User: What is the starting design, and how does it sit on its target?
The target, a nucleoside 2-deoxyribosyltransferase from Trypanosomatidae: MRKIYIAGPAVFNPDMGASYYNKVRELLKKENVMPLIPTDNEATGALDIRQKNIQMIKDCDAVIADLSPFRGHEPDCGTAFEVGYAAALNKMVLTFTSDRRNMREKYGSEVDKDNLRVEGFGLPFNLMLYDGVEVFDSFESAFKYFLANFPSK
The starting antibody Fv: VH: EVQLLESGGGLVQPGGSLRLSCAASGIKDFDETTFYWVRQAPGKGLEWIGSIDPGDGGYTYYADSAKGRFTISRDNSKNTLYLQMNSLRAEDTAVYYCARPLGWALLPFKLWGQGTLVTVSS VL: DIQMTQSPSSLSASVGDRVTITCQASESGGYDLLAWYQQKPGKAPKLLIYRVSSLQSGVPSRFSGSGSGTDFTLTISSLQPEDFATYYCQQVYYSGGFIFTFGGGTKVEIK

A model of the two together, with the target as the first chain:
Amino acid sequence: MRKIYIAGPAVFNPDMGASYYNKVRELLKKENVMPLIPTDNEATGALDIRQKNIQMIKDCDAVIADLSPFRGHEPDCGTAFEVGYAAALNKMVLTFTSDRRNMREKYGSEVDKDNLRVEGFGLPFNLMLYDGVEVFDSFESAFKYFLANFPSK
Amino acid sequence: EVQLLESGGGLVQPGGSLRLSCAASGIKDFDETTFYWVRQAPGKGLEWIGSIDPGDGGYTYYADSAKGRFTISRDNSKNTLYLQMNSLRAEDTAVYYCARPLGWALLPFKLWGQGTLVTVSS
Amino acid sequence: DIQMTQSPSSLSASVGDRVTITCQASESGGYDLLAWYQQKPGKAPKLLIYRVSSLQSGVPSRFSGSGSGTDFTLTISSLQPEDFATYYCQQVYYSGGFIFTFGGGTKVEIK
């Protein structure tokens, strides 16, 4: 069974991501794909949670990462770590964002509020998170790409 | 193995007060763990009373039946939870359990103490 | 608050019987986070099933859960002697914090 690690900051929603993860489970079940969800573990300490989530990334065939703006214009840093970790393992990494405007459009300037330069590569987030694959506008569109490009064996 | 042990139950008159304790042993991450209080009246079902978040001075949440009368606290240095019960009523007669969730975001109650009986009677 | 109505309140069954217990919520919690517990006299409850249908580690495969929204079911496919107990459902929903409500219980007795 094909496995997808569900990366993103949904756990920080008031319902700890329950609504989002339920929709993901329903969508993946229809296609016989197993979701590896970071809140689906019995760890209660930060280091144990981290270790268990890293193991899920090692076990997955692909990552679908929510790189939507989180606590500002930037993606969640934990999600960015997971994207990098999966890329190092040569996993298929698919990304989506709720705001596909390029960074200078998001900041409205070539500098931010602290006078730090905003990159001008036309990307919706930091260049290290872009690997050449289309940045999708939803989980569903990223999942459609997965189904077309990672067929059942 | 991780164990939870409640204590402090007994007979108390209506309007009285009682403080329950829940001692955790074998736990390495007590200060990072949510805990619950649950009660069960004799011959009746289960009722969640309240929750306490991780950390020092963590947020507490209460069922309507407990608000204003019960206070949950924790002493992370002693791996101990407390339930302070004030203005006790006959309907507070129950076995009181402390519990821990299945995981940090898996909310169901996995680990339970043995329970301590509180009887509110004149 | 979401009220949980559990049916039946008691039942009598024989070893080997298929047993079905239902739980109905007064409204959907929106997340399908329903859990099932087993309790034997004088003991604390034991978690059987979480998130409607996920079997807790160490729980026999004869236990299964199903349902969504407001209607949920616990099934014991072939009742064993150790399964005579009281069973509780538990709904979890968010309203300024997580709220937990239990069903009234179903006592499974030997026929």

Model: All structures and effects on binding here are computed, not measured. Numbering is sequential along each chain; H: and L: mark the heavy and light chains, and target residues have no prefix.

CDR-H3 lies along the target loop around T39 to A43, with H:W104 against V11, T39, A43 and I49. CDR-H1 meets T44 to A46. The light chain covers P14 to S19, and L:R51 forms a salt bridge with D40.

User: What does L:F98V do?

Model: L:F98, in CDR-L3, rests against D15 and M16. With valine, the design ranks worse. It has no reliable modelled placement, but a short branched side chain probably cannot cover the surface the ring does.

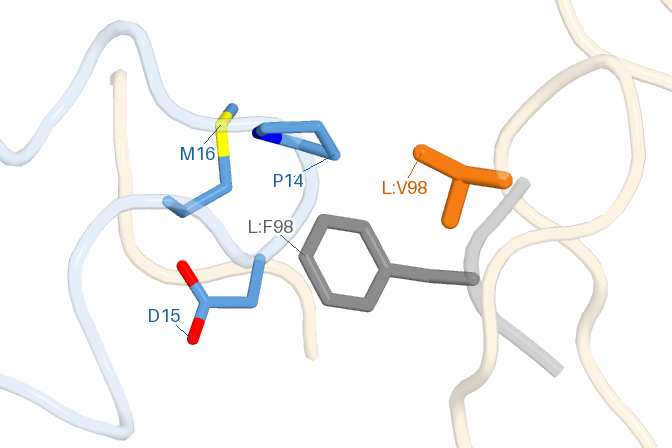
L:F98V beside P14, D15 and M16, with the old side chain gray, the new one orange and target residues blue. Dashes in these pictures mark polar contacts in a single prediction; a bond that most other predictions lack is treated as absent in the text.

User: And H:D29I, in CDR-H1?

Model: The aspartate hydrogen-bonds to T44 and the G45 backbone, though it sits near the like-charged D48. The replacement is expected to give a weaker binder. Its pose is uncertain; losing the hydrogen bonds may cost more than removing the repulsion gains.

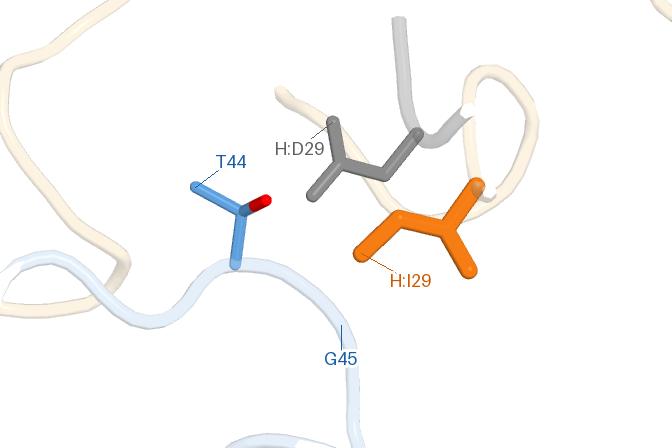
H:D29I with T44 and G45.

User: How does L:Y31K fare?

Model: L:Y31, in CDR-L1, lies against D15, A18 and S19. Lysine ranks far worse, and no dependable pose emerges. A long, charged side chain may fit poorly here, even with the acidic D15 nearby.

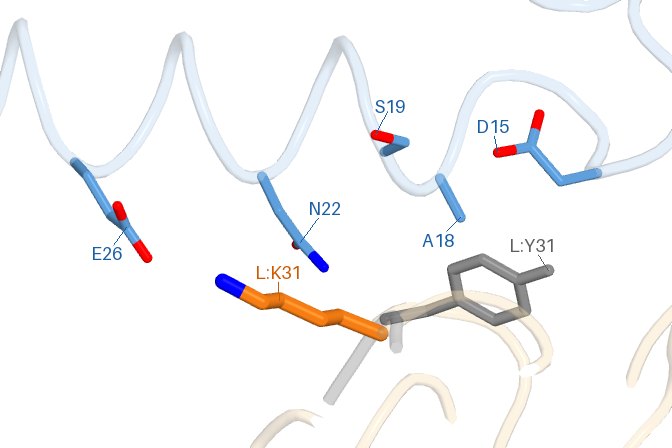
L:Y31K among D15, A18, S19, N22 and E26.

User: What about L:Y31G?

Model: This removes the ring and its packing on the same three residues. The design is expected to be a stronger binder and becomes the parent sequence. Glycine only grazes D15, A18 and N22, so direct contacts do not explain the gain. Less bulk or a more flexible backbone may let the loop settle.

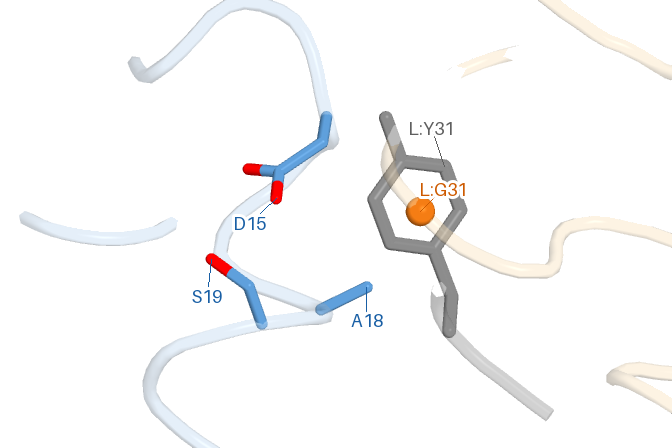
L:Y31G with D15, A18 and S19.

User: What happens with H:L106N/L:Y94F/L:F98Y?

Model: In the parent sequence, H:L106 brushes T39 and N41, L:Y94 packs on P14, and L:F98 on P14 and M16. The combination ranks better, and all three replacements carry forward.

H:N106 hydrogen-bonds to the T39 backbone, and L:F94 stays on P14. L:Y98 keeps the ring's packing and adds a hydrogen bond to the P14 backbone. Elsewhere, H:T33 gains a hydrogen bond to T44 and H:W104 reaches F12. The added polar contacts plausibly help, but no single replacement can be credited.

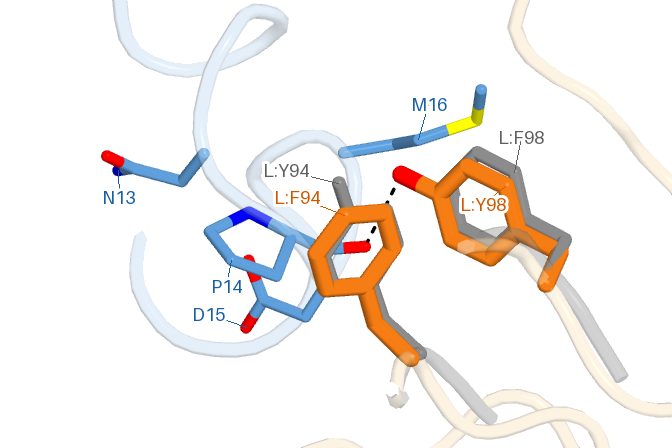
L:F98Y and L:Y94F near N13, P14, D15 and M16.

User: How does L:Y98W compare?

Model: The tyrosine covers P14 and M16 and bonds to the P14 backbone. Tryptophan is expected to make a much weaker binder. It touches P14, D15 and M16 but lacks that hydrogen bond. H:T33 also loses T44, and a salt bridge from H:K28 to D48 disappears, suggesting that the larger ring shifts the whole Fv.

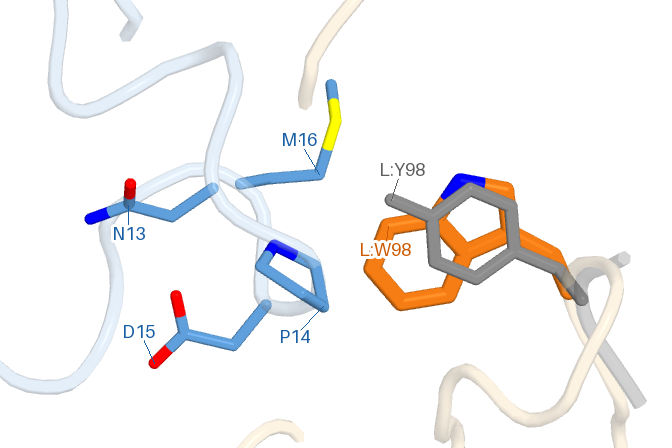
L:Y98W beside N13, P14, D15 and M16.

User: What of H:K28R/H:D29L/H:K110G?

Model: H:K28 pairs with D48, H:D29 now lies on G45, and H:K110, in CDR-H3, forms a salt bridge with E42. Together the replacements rank far worse, with no trustworthy pose. Glycine cannot pair with E42, and leucine makes a polar spot hydrophobic. Either could matter, as could arginine's different shape.

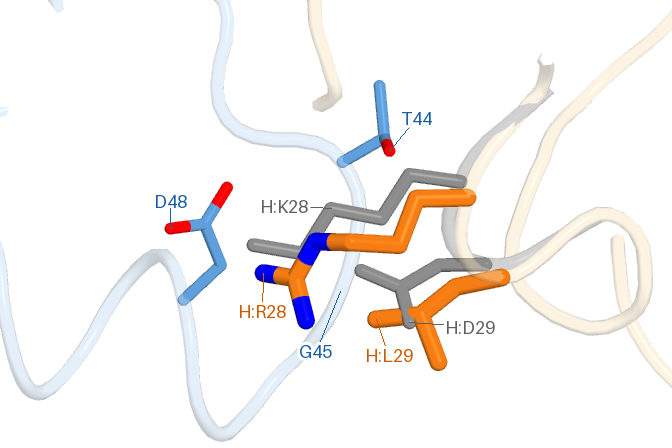
H:D29L and H:K28R with T44, G45 and D48.

User: And H:K28S/L:G31Y/L:F94Y?

Model: Beforehand, H:K28 bridges to D48, L:G31 skims D15, and L:F94 sits on P14. A weaker binder is expected. Serine makes no lasting contact, while L:Y31 packs on P14 and D15, and L:Y94 on P14. H:D29 regains its hydrogen bonds, but H:T33 lets go of T44. The lost salt bridge and the restored bulk at L:31 are both plausible causes.

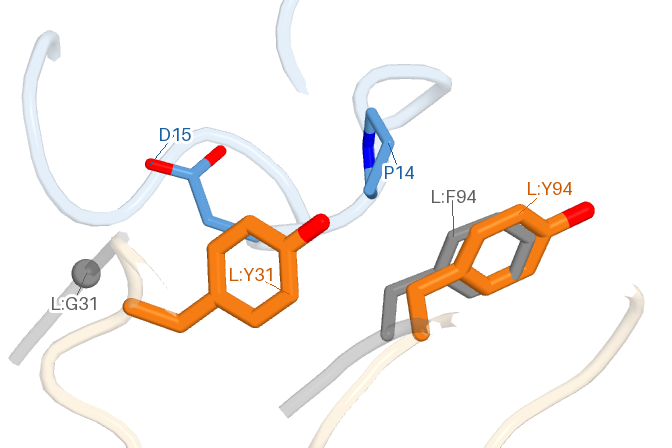
L:G31Y and L:F94Y near P14 and D15.

User: What does L:V52A do?

Model: L:V52, in CDR-L2, has no persistent contact with the target. The alanine design ranks better and takes over as the parent sequence. Alanine stays clear of the target too, but the L:G31 backbone gains a hydrogen bond to N22, while H:N106 loses its bond to T39. The effect is probably indirect, with the smaller side chain letting neighbouring CDR-L1 adjust.

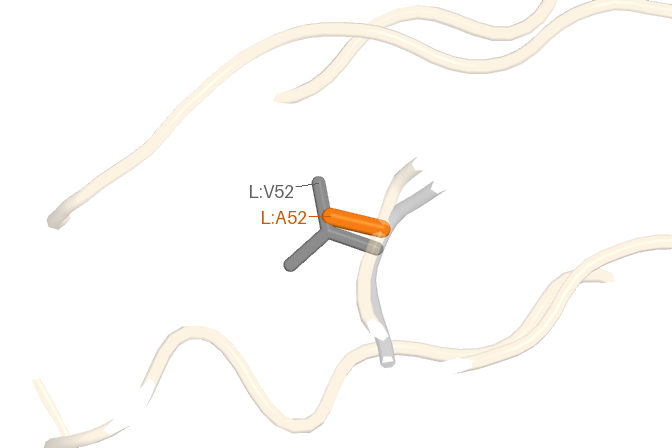
L:V52A, with no target residue close enough to be drawn.

User: How about H:E32N?

Model: This CDR-H1 glutamate lies against G45 and hydrogen-bonds to the A46 backbone. The design is expected to be a weaker binder. Asparagine keeps G45 but loses the bond, and H:D29 slips off G45. The shorter, neutral side chain seems unable to anchor the loop as well.

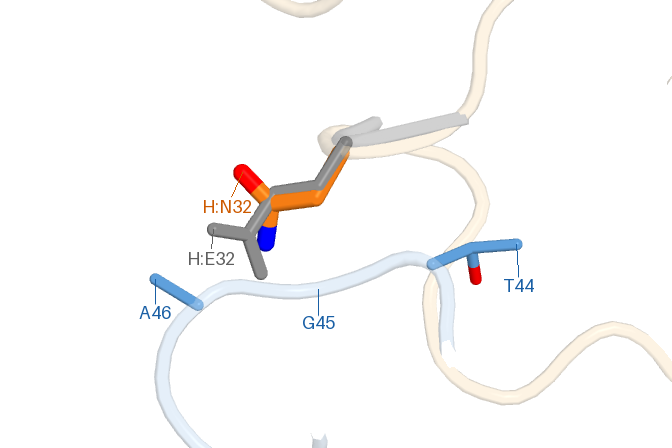
H:E32N with T44, G45 and A46.

User: What follows from H:R100S?

Model: H:R100, in CDR-H3, hydrogen-bonds to the E42 backbone. With serine the design ranks far worse, and its placement is unresolved. Serine is presumably too short to reach, and arginine may also support the loop's shape.

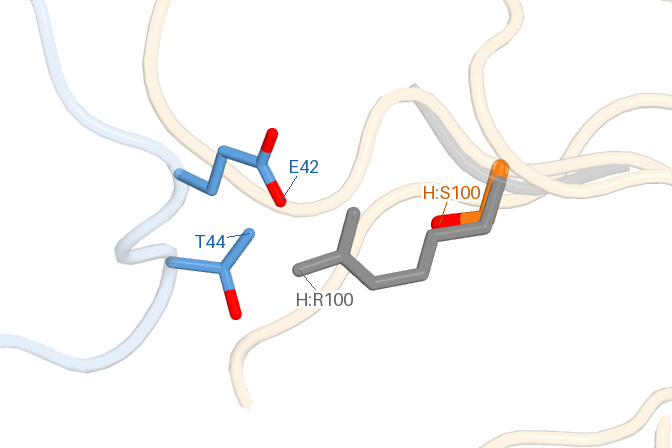
H:R100S near E42 and T44, with the variant laid onto the earlier design's pose.

User: What about H:L107V/L:D32Y/L:Y98L?

Model: H:L107 rests on M16, L:D32 lightly touches N22, and L:Y98 holds P14 and M16. This design is expected to be a far weaker binder. H:V107 and L:L98 both touch M16, and L:Y32 spreads over A18, S19 and N22. However, L:L98 leaves P14, L:G31 loses its bond to N22, and L:L33 comes off D15. The new packing apparently cannot make up for these losses, though the replacements' separate effects are unknown.

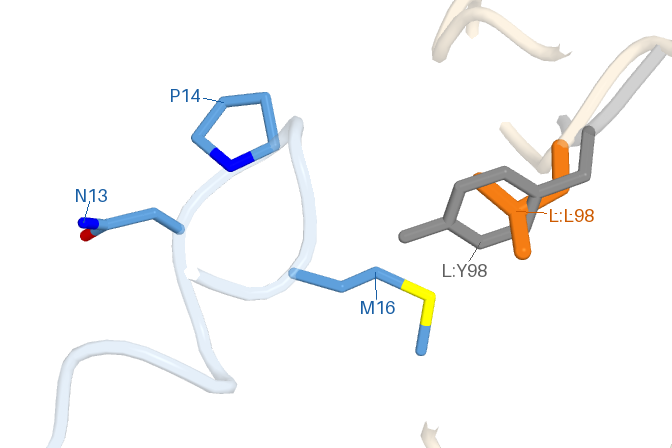
L:Y98L beside N13, P14 and M16.

User: And H:E32S?

Model: The starting point is again the glutamate on G45, bonded to the A46 backbone. Serine ranks worse. It only brushes T44 and G45, while H:K28 loses D48 and H:D29 leaves G45. As with asparagine, this suggests that glutamate's reach helps hold CDR-H1 in place.

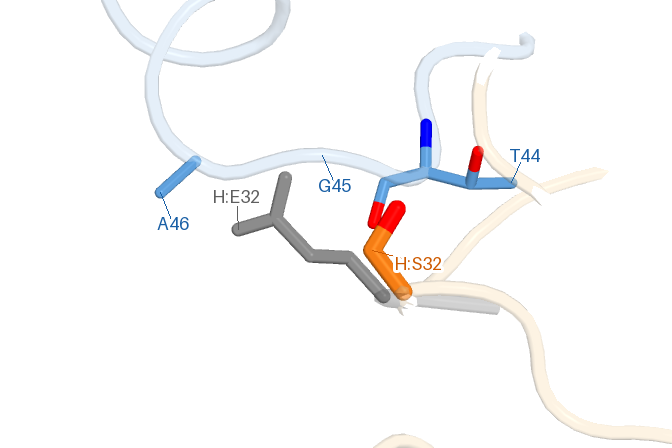
H:E32S with T44, G45 and A46.

User: What does H:L107Y/L:G30L/L:G31N do?

Model: H:L107 contacts M16, L:G30 grazes D15, and the L:G31 backbone bonds to N22. The resulting design ranks far worse. H:Y107 hardly reaches M16, L:L30 presses on P14 and D15, and L:N31 has no stable contact. The bridge from H:K28 to D48 also goes. Replacing both glycines may distort CDR-L1, but the tyrosine could contribute too.

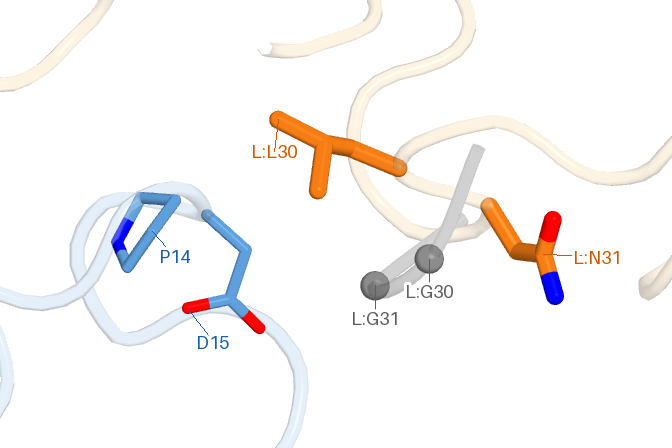
L:G31N and L:G30L near P14 and D15, with the old binder laid onto the new pose.

User: Which design is best overall?

Model: The one carrying H:L106N/L:Y31G/L:V52A/L:Y94F/L:F98Y. It is expected to be a much stronger binder than the start, and its modelled interface is moderately confident.
Its sequence: VH: EVQLLESGGGLVQPGGSLRLSCAASGIKDFDETTFYWVRQAPGKGLEWIGSIDPGDGGYTYYADSAKGRFTISRDNSKNTLYLQMNSLRAEDTAVYYCARPLGWANLPFKLWGQGTLVTVSS VL: DIQMTQSPSSLSASVGDRVTITCQASESGGGDLLAWYQQKPGKAPKLLIYRASSLQSGVPSRFSGSGSGTDFTLTISSLQPEDFATYYCQQVYFSGGYIFTFGGGTKVEIK

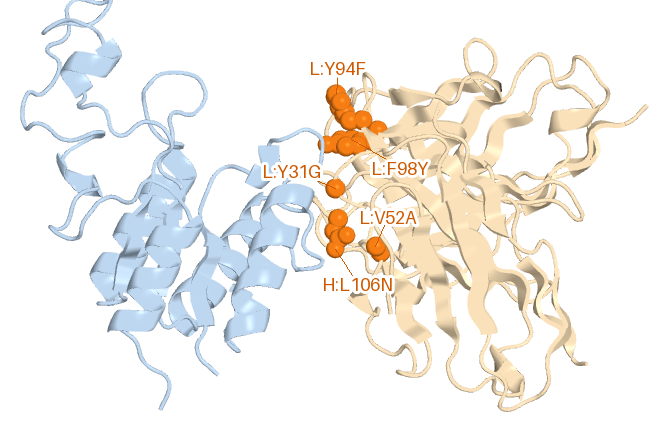
The whole final complex, with the target pale blue, the binder pale orange and side chains that differ from the start as orange spheres.

User: So what does this target want from a binder?

Model: Along E42 to D48, the predictions favor polar side chains with enough reach: H:R100 to the E42 backbone and H:E32 to the A46 backbone. They also favor keeping H:D29 beside G45 and H:T33 on T44. H:K28, H:K110 and L:R51 supply positive charges for D48, E42 and D40, and H:W104 covers V11 and I49, although none of these four is tested alone.

At P14 and M16, they favor six-membered rings, with L:F94 on the proline and L:Y98 adding a hydrogen bond to its backbone, alongside H:L107 on M16. Around CDR-L1 they favor small residues: glycine at L:31, whose backbone meets N22, and alanine at L:52.

The replacements to avoid, by these predictions, are shorter side chains at H:32 or H:100, hydrophobic ones at H:29, bulky ones at L:31, and either tryptophan or an aliphatic residue at L:98.